The starting design is an antibody Fv set against a Sel1 repeat family protein from a Methylococcales bacterium, possibly a single domain of it. Its heavy chain covers a largely hydrophobic helical surface, while both chains meet an adjoining loop.

Target sequence: MNSIESAQQYLTVAETGDVQAQFTLALMYANGHGGLVKDYIFAHKWATMAAMNGNAEAAMLVELLIPQMTHQAIEESRKMIRNCKSNKL

Starting Fv: VH: EVQLVESGGGLVQPGGSLRLSCAASGFTSSFYSINWVRQAPGKGLEWVANILMIIDLKYYVDSVRGRFTISRDNAKNSLYLQMNSLRAEDTAVYYCAREPLINRYEDTPGFDYWGQGTLVTVSS VL: DIQMTQSPSTLSASVGDRVTITCRASQSISNELAWYQQKPRKAPKLLIYKASSLQSGVPSRFSGSGSGTEFTLTISSLQPDDFATYYCQQYLMLPYTFGGGTKVEIK

Predicted complex (target, then binder):
Amino acid sequence: MNSIESAQQYLTVAETGDVQAQFTLALMYANGHGGLVKDYIFAHKWATMAAMNGNAEAAMLVELLIPQMTHQAIEESRKMIRNCKSNKL
Amino acid sequence: EVQLVESGGGLVQPGGSLRLSCAASGFTSSFYSINWVRQAPGKGLEWVANILMIIDLKYYVDSVRGRFTISRDNAKNSLYLQMNSLRAEDTAVYYCAREPLINRYEDTPGFDYWGQGTLVTVSS
Amino acid sequence: DIQMTQSPSTLSASVGDRVTITCRASQSISNELAWYQQKPRKAPKLLIYKASSLQSGVPSRFSGSGSGTEFTLTISSLQPDDFATYYCQQYLMLPYTFGGGTKVEIK
């Protein structure tokens, strides 16, 4: 079985706030793994969320992603992060 | 300096098993993948499998899924490709190659360092 | 999976010729495409990444262009060292896939 289903499982767990799943998903987007299309915007989003939750390796990944992204791409990622944070109740 | 050296190729009968090694040195970051690429005699390149080093996340092309397994020995800086249930169509030179996840320092996207290859022949 | 179609499969040329090799993807891969050169009994060597960026140490007569689904590798003035087989490869998503190769031969 290809890892398409694995990417969906990580997404589901990452959305619950699991830090390791968030970091794994960030790496999957950065590499195009698990049936995902390589996407630095989503990689930055999930790495940033994992870093905010204390994952130091995710913080390093954010620093490495930023030089690869346009200002517009970083802003798009930041909008996604803000939307996730604004849904806290 | 990054160096990759494959070994473990040889002649094996259909249905047999073989373990390839990829010895790596000069790695300074966890943010890369190692890719296995094969080339049948006189044919083109075919991607086989990879491992995302920092979290041991692995992916295999459909034709080898369930038959090939990547493992690693961090103490030896080595990766292994365990090949089971070998078929004639698995006959090829097998390369391991580095893929930087992100352009770190002077690293570039794509497969920037390759080993020399090791020949696997599956024949009766 | 993303299919990579490379043309021509074989190309005969003389030293000094301009050589053009085409690679087509079955779906958009943005600019996530690499070109490799391979000589007989040797491992491939990375020439171009991100469709148009030249790898360090690669002569400036090599160039790449394109985005989306159509890509071109150009050798502006073919040299004796350039007789080899060339492969394109997408790295947008797994499984990664290569084109079938273009063998550049002496005319």
């Amino acid at each position: 079985m290809n890892s398409i289903e694995s990417a969906q499982q990580y997404l589901t767990v990452a959305e619950t706030g699991d830090v390791q799943a968030q970091f794994t998903l960030a790496l999957m987007y950065a590499n195009g793994h698990g049936g995902l299309v390589k996407d630095y915007i989503f990689a930055h989003k999930w790495a940033t969320m994992a870093a905010m939750n204390g994952n130091a390796e995710a913080a390093m990944l954010v620093e490495l992603l930023i030089p690869q992204m346009t200002h517009q791409a970083i802003e798009e990622s930041r909008k996604m992060i803000r939307n996730c944070k604004s849904n806290k109740l | 300096e990054v160096q990759l050296v494959e070994s473990g190729g040889g002649l094996v009968q259909p249905g047999g098993s073989l373990r390839l090694s990829c010895a790596a040195s000069g790695f300074t970051s966890s943010f890369y993948s190692i890719n296995w690429v094969r080339q049948a005699p006189g044919k083109g390149l075919e991607w086989v499998a990879n491992i995302l080093m920092i979290i041991d996340l692995k992916y295999y092309v459909d034709s080898v899924r369930g038959r090939f397994t990547i493992s690693r020995d961090n103490a030896k800086n080595s990766l292994y490709l365990q090949m089971n249930s070998l078929r004639a169509e698995d006959t090829a030179v097998y390369y391991c190659a580095r893929e930087p996840l992100i352009n770190r320092y002077e690293d570039t996207p794509g497969f920037d360092y390759w080993g020399q290859g090791t020949l696997v022949t599956v024949s009766s | 999976d993303i299919q990579m179609t490379q043309s021509p499969s074989t190309l005969s040329a003389s030293v000094g010729d301009r050589v053009t090799i085409t690679c087509r993807a079955s779906q958009s891969i943005s600019n996530e495409l690499a070109w490799y050169q391979q000589k007989p009994r040797k491992a491939p060597k990375l020439l171009i990444y991100k469709a148009s960026s030249l790898q360090s140490g690669v002569p400036s007569r090599f160039s790449g262009s394109g985005s989306g689904t159509e890509f071109t590798l150009t050798i502006s003035s073919l040299q004796p060292d350039d007789f080899a087989t060339y492969y394109c490869q997408q790295y947008l998503m797994l499984p990664y896939t290569f084109g079938g190769g273009t063998k550049v031969e002496i005319k």

Numbering is sequential along each chain. H: and L: mark the heavy and light chains, and residues without a prefix belong to the target. All structures and binding effects here are computed predictions, not experimental findings.

H:Phe31 in CDR-H1 and H:Leu52, H:Ile54 and H:Ile55 in CDR-H2 gather around target Leu27. H:Leu57 rests on Met28 and His33, and H:Ile102 in CDR-H3 lies against Leu61, Leu64, Leu65 and Gln68. CDR-L3 makes hydrogen bonds to Asn31 and to the backbone of Gly32 and Lys38. This design serves as the initial lead.

H:S33R with L:Y91S is predicted to leave binding about the same. H:Ser33 in CDR-H1 only grazes target Asn31, and L:Tyr91 in CDR-L3 only grazes Lys38. Neither replacement finds a steady partner, and the Fv adopts a different pose, so this variant says little about either position in the original arrangement. It is not kept.

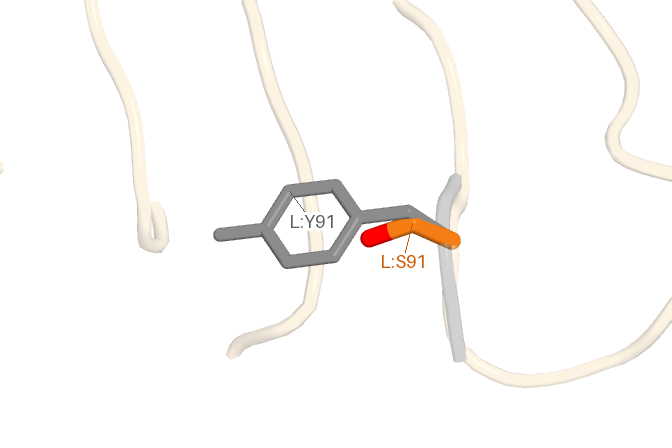
L:Y91S, with the old binder laid onto the new pose, shows the old side chain in gray and the new in orange, with no target residue (blue in the close-ups) near enough to draw. Throughout, dashed lines are the polar contacts of just the one model drawn; a bond that most other predictions lack is treated as absent in the text.

When introduced together, H:F31Q and H:I102R greatly impair predicted binding. H:Phe31 covers target Leu27, Met60, Leu61 and Leu64, and H:Ile102 shares the last two. The variant has no reliable pose. Polar and charged groups probably suit this greasy surface poorly, though the two effects cannot be separated.

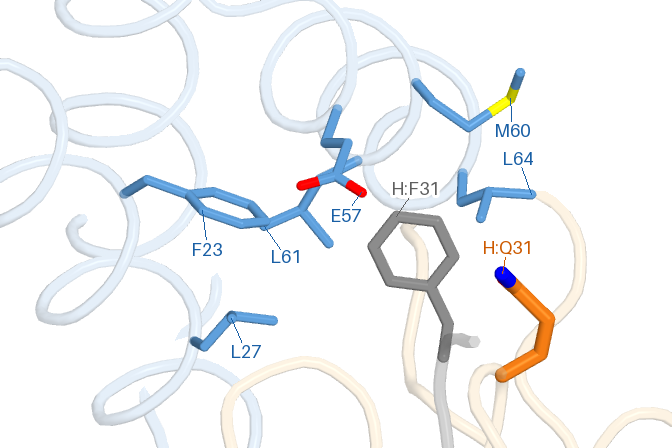
H:F31Q, laid onto the earlier pose, with target Phe23, Leu27, Glu57, Met60, Leu61 and Leu64.

H:L52I with H:N103P: a better binder in the model. H:Leu52 lies on target Leu27, whereas the isoleucine lies on Asn31, and H:Ile54 also loses Leu27. In CDR-H3, H:Asn103 hardly reaches Gln68, but the proline hydrogen-bonds to it through its backbone. Proline may steady the loop, although this pair alone cannot assign the credit. Both mutations enter the current lead.

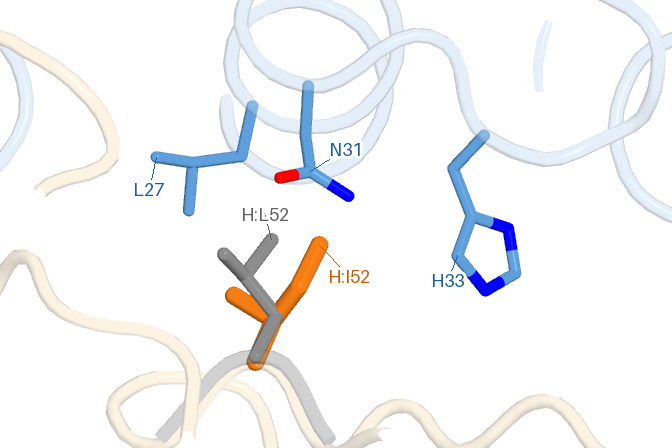
H:L52I with target Leu27, Asn31 and His33.

For the H:I55L and L:L92K variant, predicted binding deteriorates sharply. H:Ile55 fits against target Phe23, Thr24 and Leu27, and L:Leu92 against Val37. No dependable pose remains. Leucine branches differently from isoleucine, and lysine brings positive charge near target Lys38, so either could be responsible.

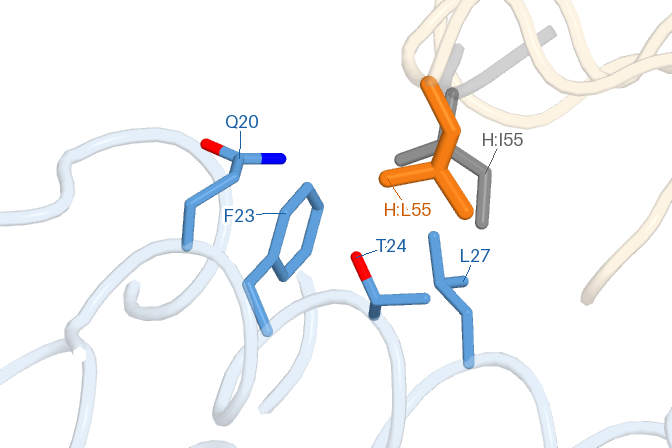
H:I55L with target Gln20, Phe23, Thr24 and Leu27.

H:F31L has little effect on computed binding. In the current lead the ring spans target Phe23, Leu27, Met60, Leu61 and Leu64, while leucine just brushes Met60 and Leu64. New contacts of H:Ile52 with Leu27 and L:Met93 with Leu36 may compensate. The ring appears dispensable, but the lead keeps it.

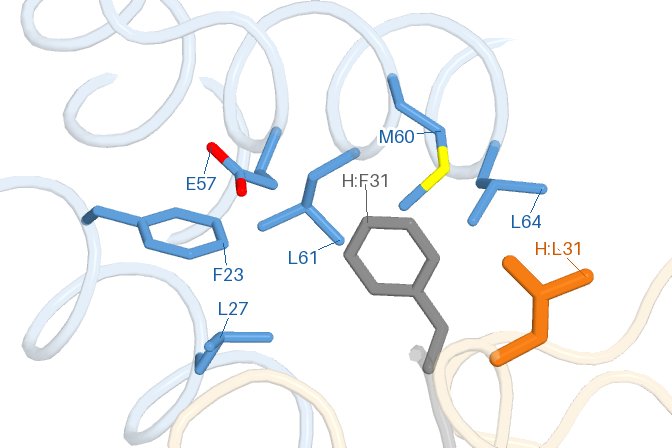
H:F31L with target Phe23, Leu27, Glu57, Met60, Leu61 and Leu64.

Introduced into the current lead, H:S33Y and H:I102F severely impair modelled binding. H:Ser33 sits at the edge of target Asn31, and H:Ile102 now nestles among Tyr40, Leu61, Leu64 and Leu65. With both aromatic rings in place, the model finds no convincing pose. Crowding at either site is a plausible cause.

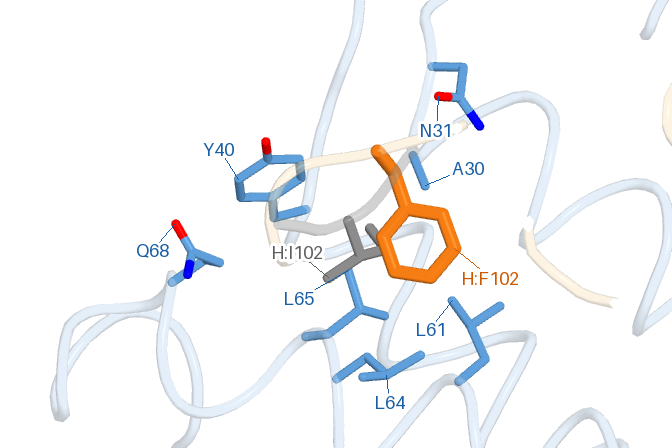
H:I102F with target Ala30, Asn31, Tyr40, Leu61, Leu64, Leu65 and Gln68.

H:I55T with H:I102D: a far worse predicted binder. Both isoleucines occupy mostly nonpolar sites, one by target Phe23 and Leu27, the other among Tyr40 and the leucines. The variant cannot be placed with confidence. Burying a carboxylate is generally costly and threonine offers less nonpolar surface, but neither change is tested alone.

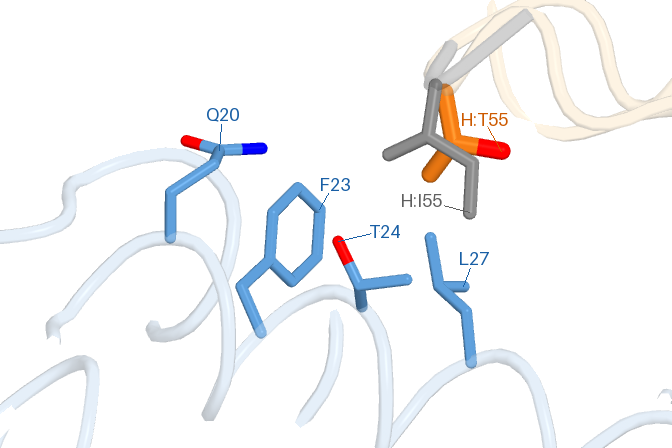
H:I55T with target Gln20, Phe23, Thr24 and Leu27.

For the L:L94Y variant, binding is expected to deteriorate greatly. L:Leu94 in CDR-L3 rests on target His33 and shares a backbone hydrogen bond with Gly32. Tyrosine leaves no trustworthy pose. Because that bond requires the two backbones to lie close, there may be no room for a larger, rigid side chain.

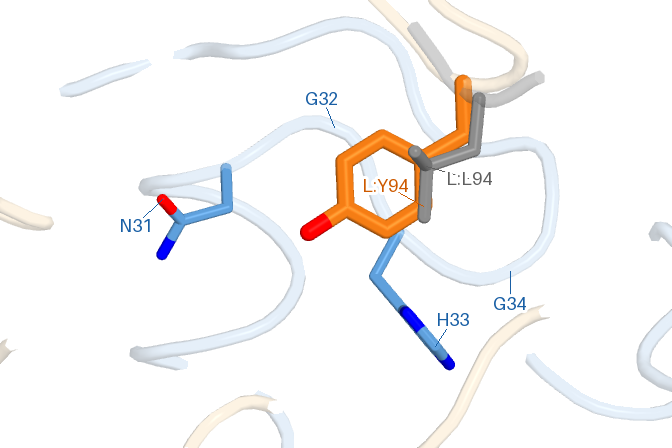
L:L94Y with target Asn31, Gly32, His33 and Gly34.

H:S33D weakens predicted binding. Aspartate turns the serine's faint contact with target Asn31 into a hydrogen bond. H:Ile52 and H:Ile54 also gain Leu27, and the H:Leu101 backbone bonds to Tyr40. These gains do not explain the decline, which may reflect the cost of stripping water from a carboxylate. The serine stays.

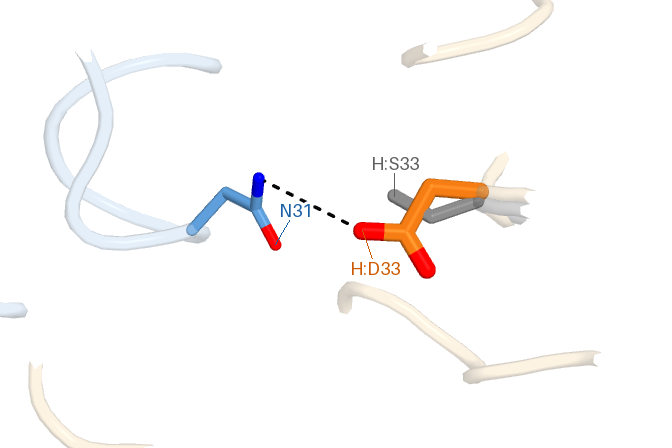
H:S33D with target Asn31.

When introduced into this binder, H:L57E strongly impairs computed binding. The CDR-H2 leucine lies across target Met28 and His33, and with glutamate the pose becomes uncertain. This site probably needs nonpolar cover, which a charged group cannot supply.

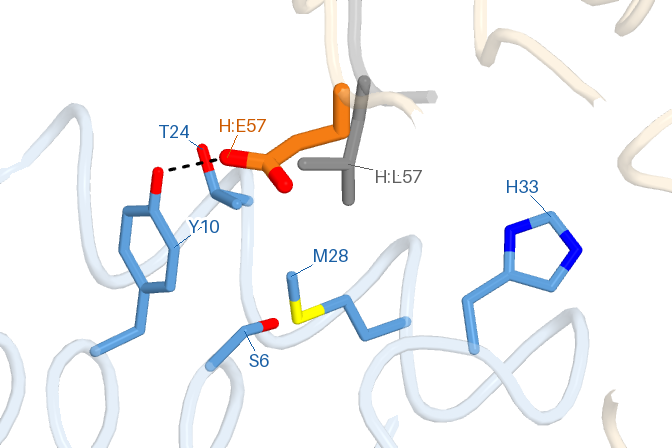
H:L57E with target Ser6, Tyr10, Thr24, Met28 and His33.

H:I102V: a better binder by prediction. Valine, one methylene shorter, keeps target Tyr40, Leu64 and Leu65 but gives up Leu61. Meanwhile H:Asn50 gains a hydrogen bond to Asn31, and H:Ile52 and H:Ile54 reach Leu27. A smaller hydrophobe here may let CDR-H2 settle closer. This variant becomes the current lead.

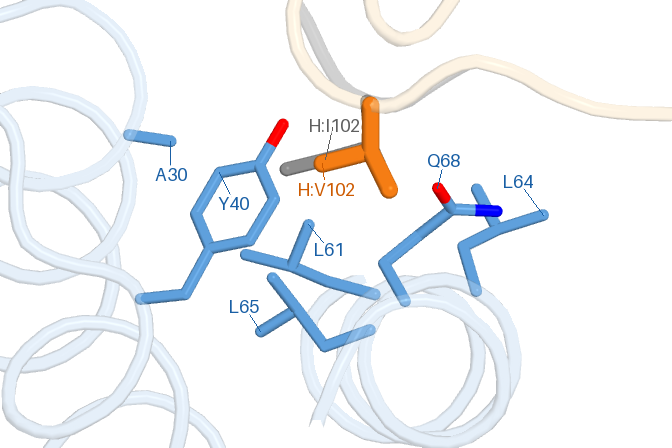
H:I102V with target Ala30, Tyr40, Leu61, Leu64, Leu65 and Gln68.

For the H:R104Q variant, modelled binding improves. Arginine and glutamine at this CDR-H3 position both lean on target Leu64. H:Glu99 gains a hydrogen bond to Asn31, while H:Ile54 loses Leu27. Removing a charge beside a hydrophobic surface may help, though the local contact looks unchanged. The mutation is carried forward.

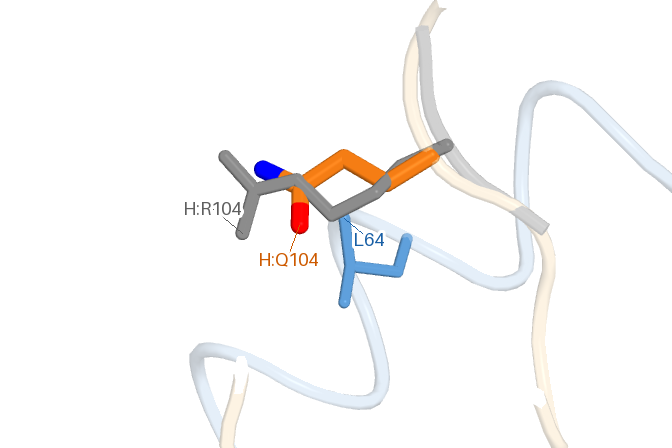
H:R104Q with target Leu64.

H:I52L, a return to the starting residue, has essentially no effect on predicted binding. Both isomers touch target Leu27 and Asn31. H:Ile54, L:Leu94 and L:Tyr96 pick up contacts, while H:Ile55 loses Phe23 and H:Leu57 loses Met28. This hints that H:N103P drove the earlier paired gain, although the background has since changed. The lead retains isoleucine.

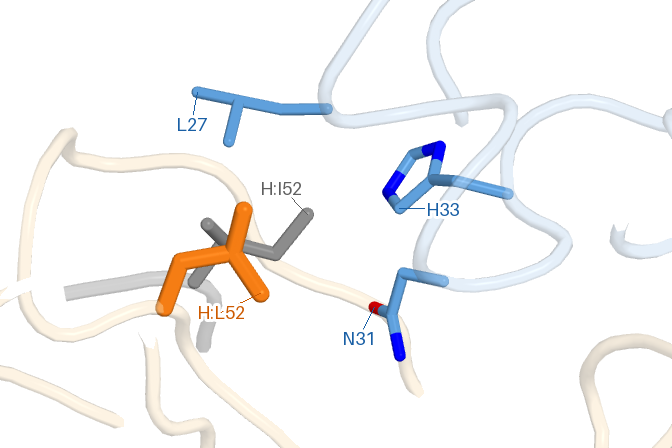
H:I52L with target Leu27, Asn31 and His33.

Placed in the current lead, H:I52Y greatly impairs predicted binding. Tyrosine keeps target Leu27 but trades Asn31 for packing and a hydrogen bond with His33, and H:Tyr59 gains Glu5 and Gly34. However, H:Asn50 loses its bond to Asn31, and both H:Leu57 and the H:Lys58 backbone lose His33. The ring seems to disrupt a close fit that its new contacts cannot replace.

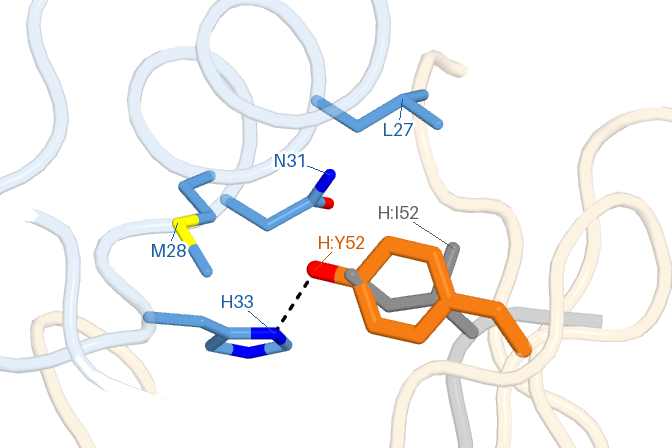
H:I52Y with target Leu27, Met28, Asn31 and His33.

H:I54A: no real change in computed binding. Isoleucine touches target Phe23 and Glu57, whereas alanine only skims Leu27. The lost packing apparently contributes little, and the mutation is not adopted.

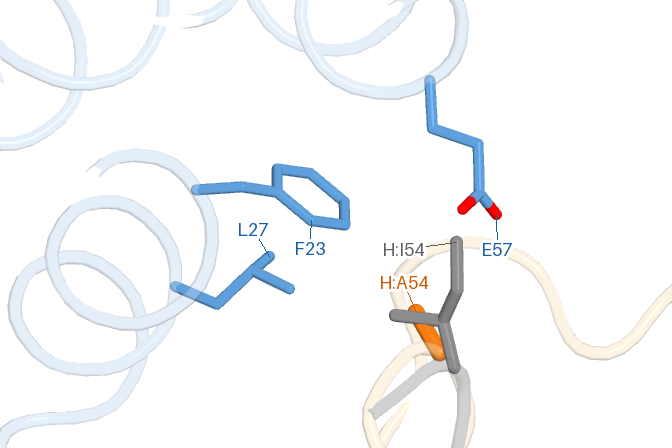
H:I54A with target Phe23, Leu27 and Glu57.

The best design overall carries H:L52I, H:I102V, H:N103P and H:R104Q. It is predicted to bind far better than the start, and its interface is modelled with confidence.

Final Fv: VH: EVQLVESGGGLVQPGGSLRLSCAASGFTSSFYSINWVRQAPGKGLEWVANIIMIIDLKYYVDSVRGRFTISRDNAKNSLYLQMNSLRAEDTAVYYCAREPLVPQYEDTPGFDYWGQGTLVTVSS VL: DIQMTQSPSTLSASVGDRVTITCRASQSISNELAWYQQKPRKAPKLLIYKASSLQSGVPSRFSGSGSGTEFTLTISSLQPDDFATYYCQQYLMLPYTFGGGTKVEIK

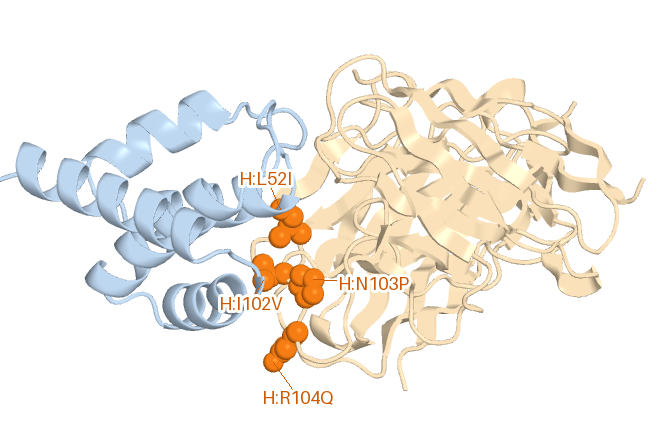
The whole final complex, with the target pale blue, the binder pale orange and the side chains that differ from the start as orange spheres.

The predictions favor compact, nonpolar side chains on this target's helices. They prefer valine at H:102, against Tyr40, Leu64 and Leu65, followed by proline at H:103 and neutral glutamine at H:104. H:52 takes leucine or isoleucine beside Leu27 and Asn31. Isoleucine at H:55 is the cautious choice, since its replacements appear only in pairs that fare badly. There is more freedom at H:31, which tolerates leucine, and at H:54, which tolerates alanine.

At the target's loop, the predictions favor leucines at H:57 and L:94 against His33. The final model also holds CDR-L3 by backbone hydrogen bonds to Gly32 and Lys38, and surrounds Asn31 with polar partners from H:Asn50, H:Glu99 and L:Tyr96, with H:Glu99 forming a salt bridge to Lys38. The predictions argue against tyrosine at H:52 or L:94, glutamate at H:57 and aspartate at H:33. Charged or aromatic residues at H:102 are also suspect, though only on the evidence of paired mutations.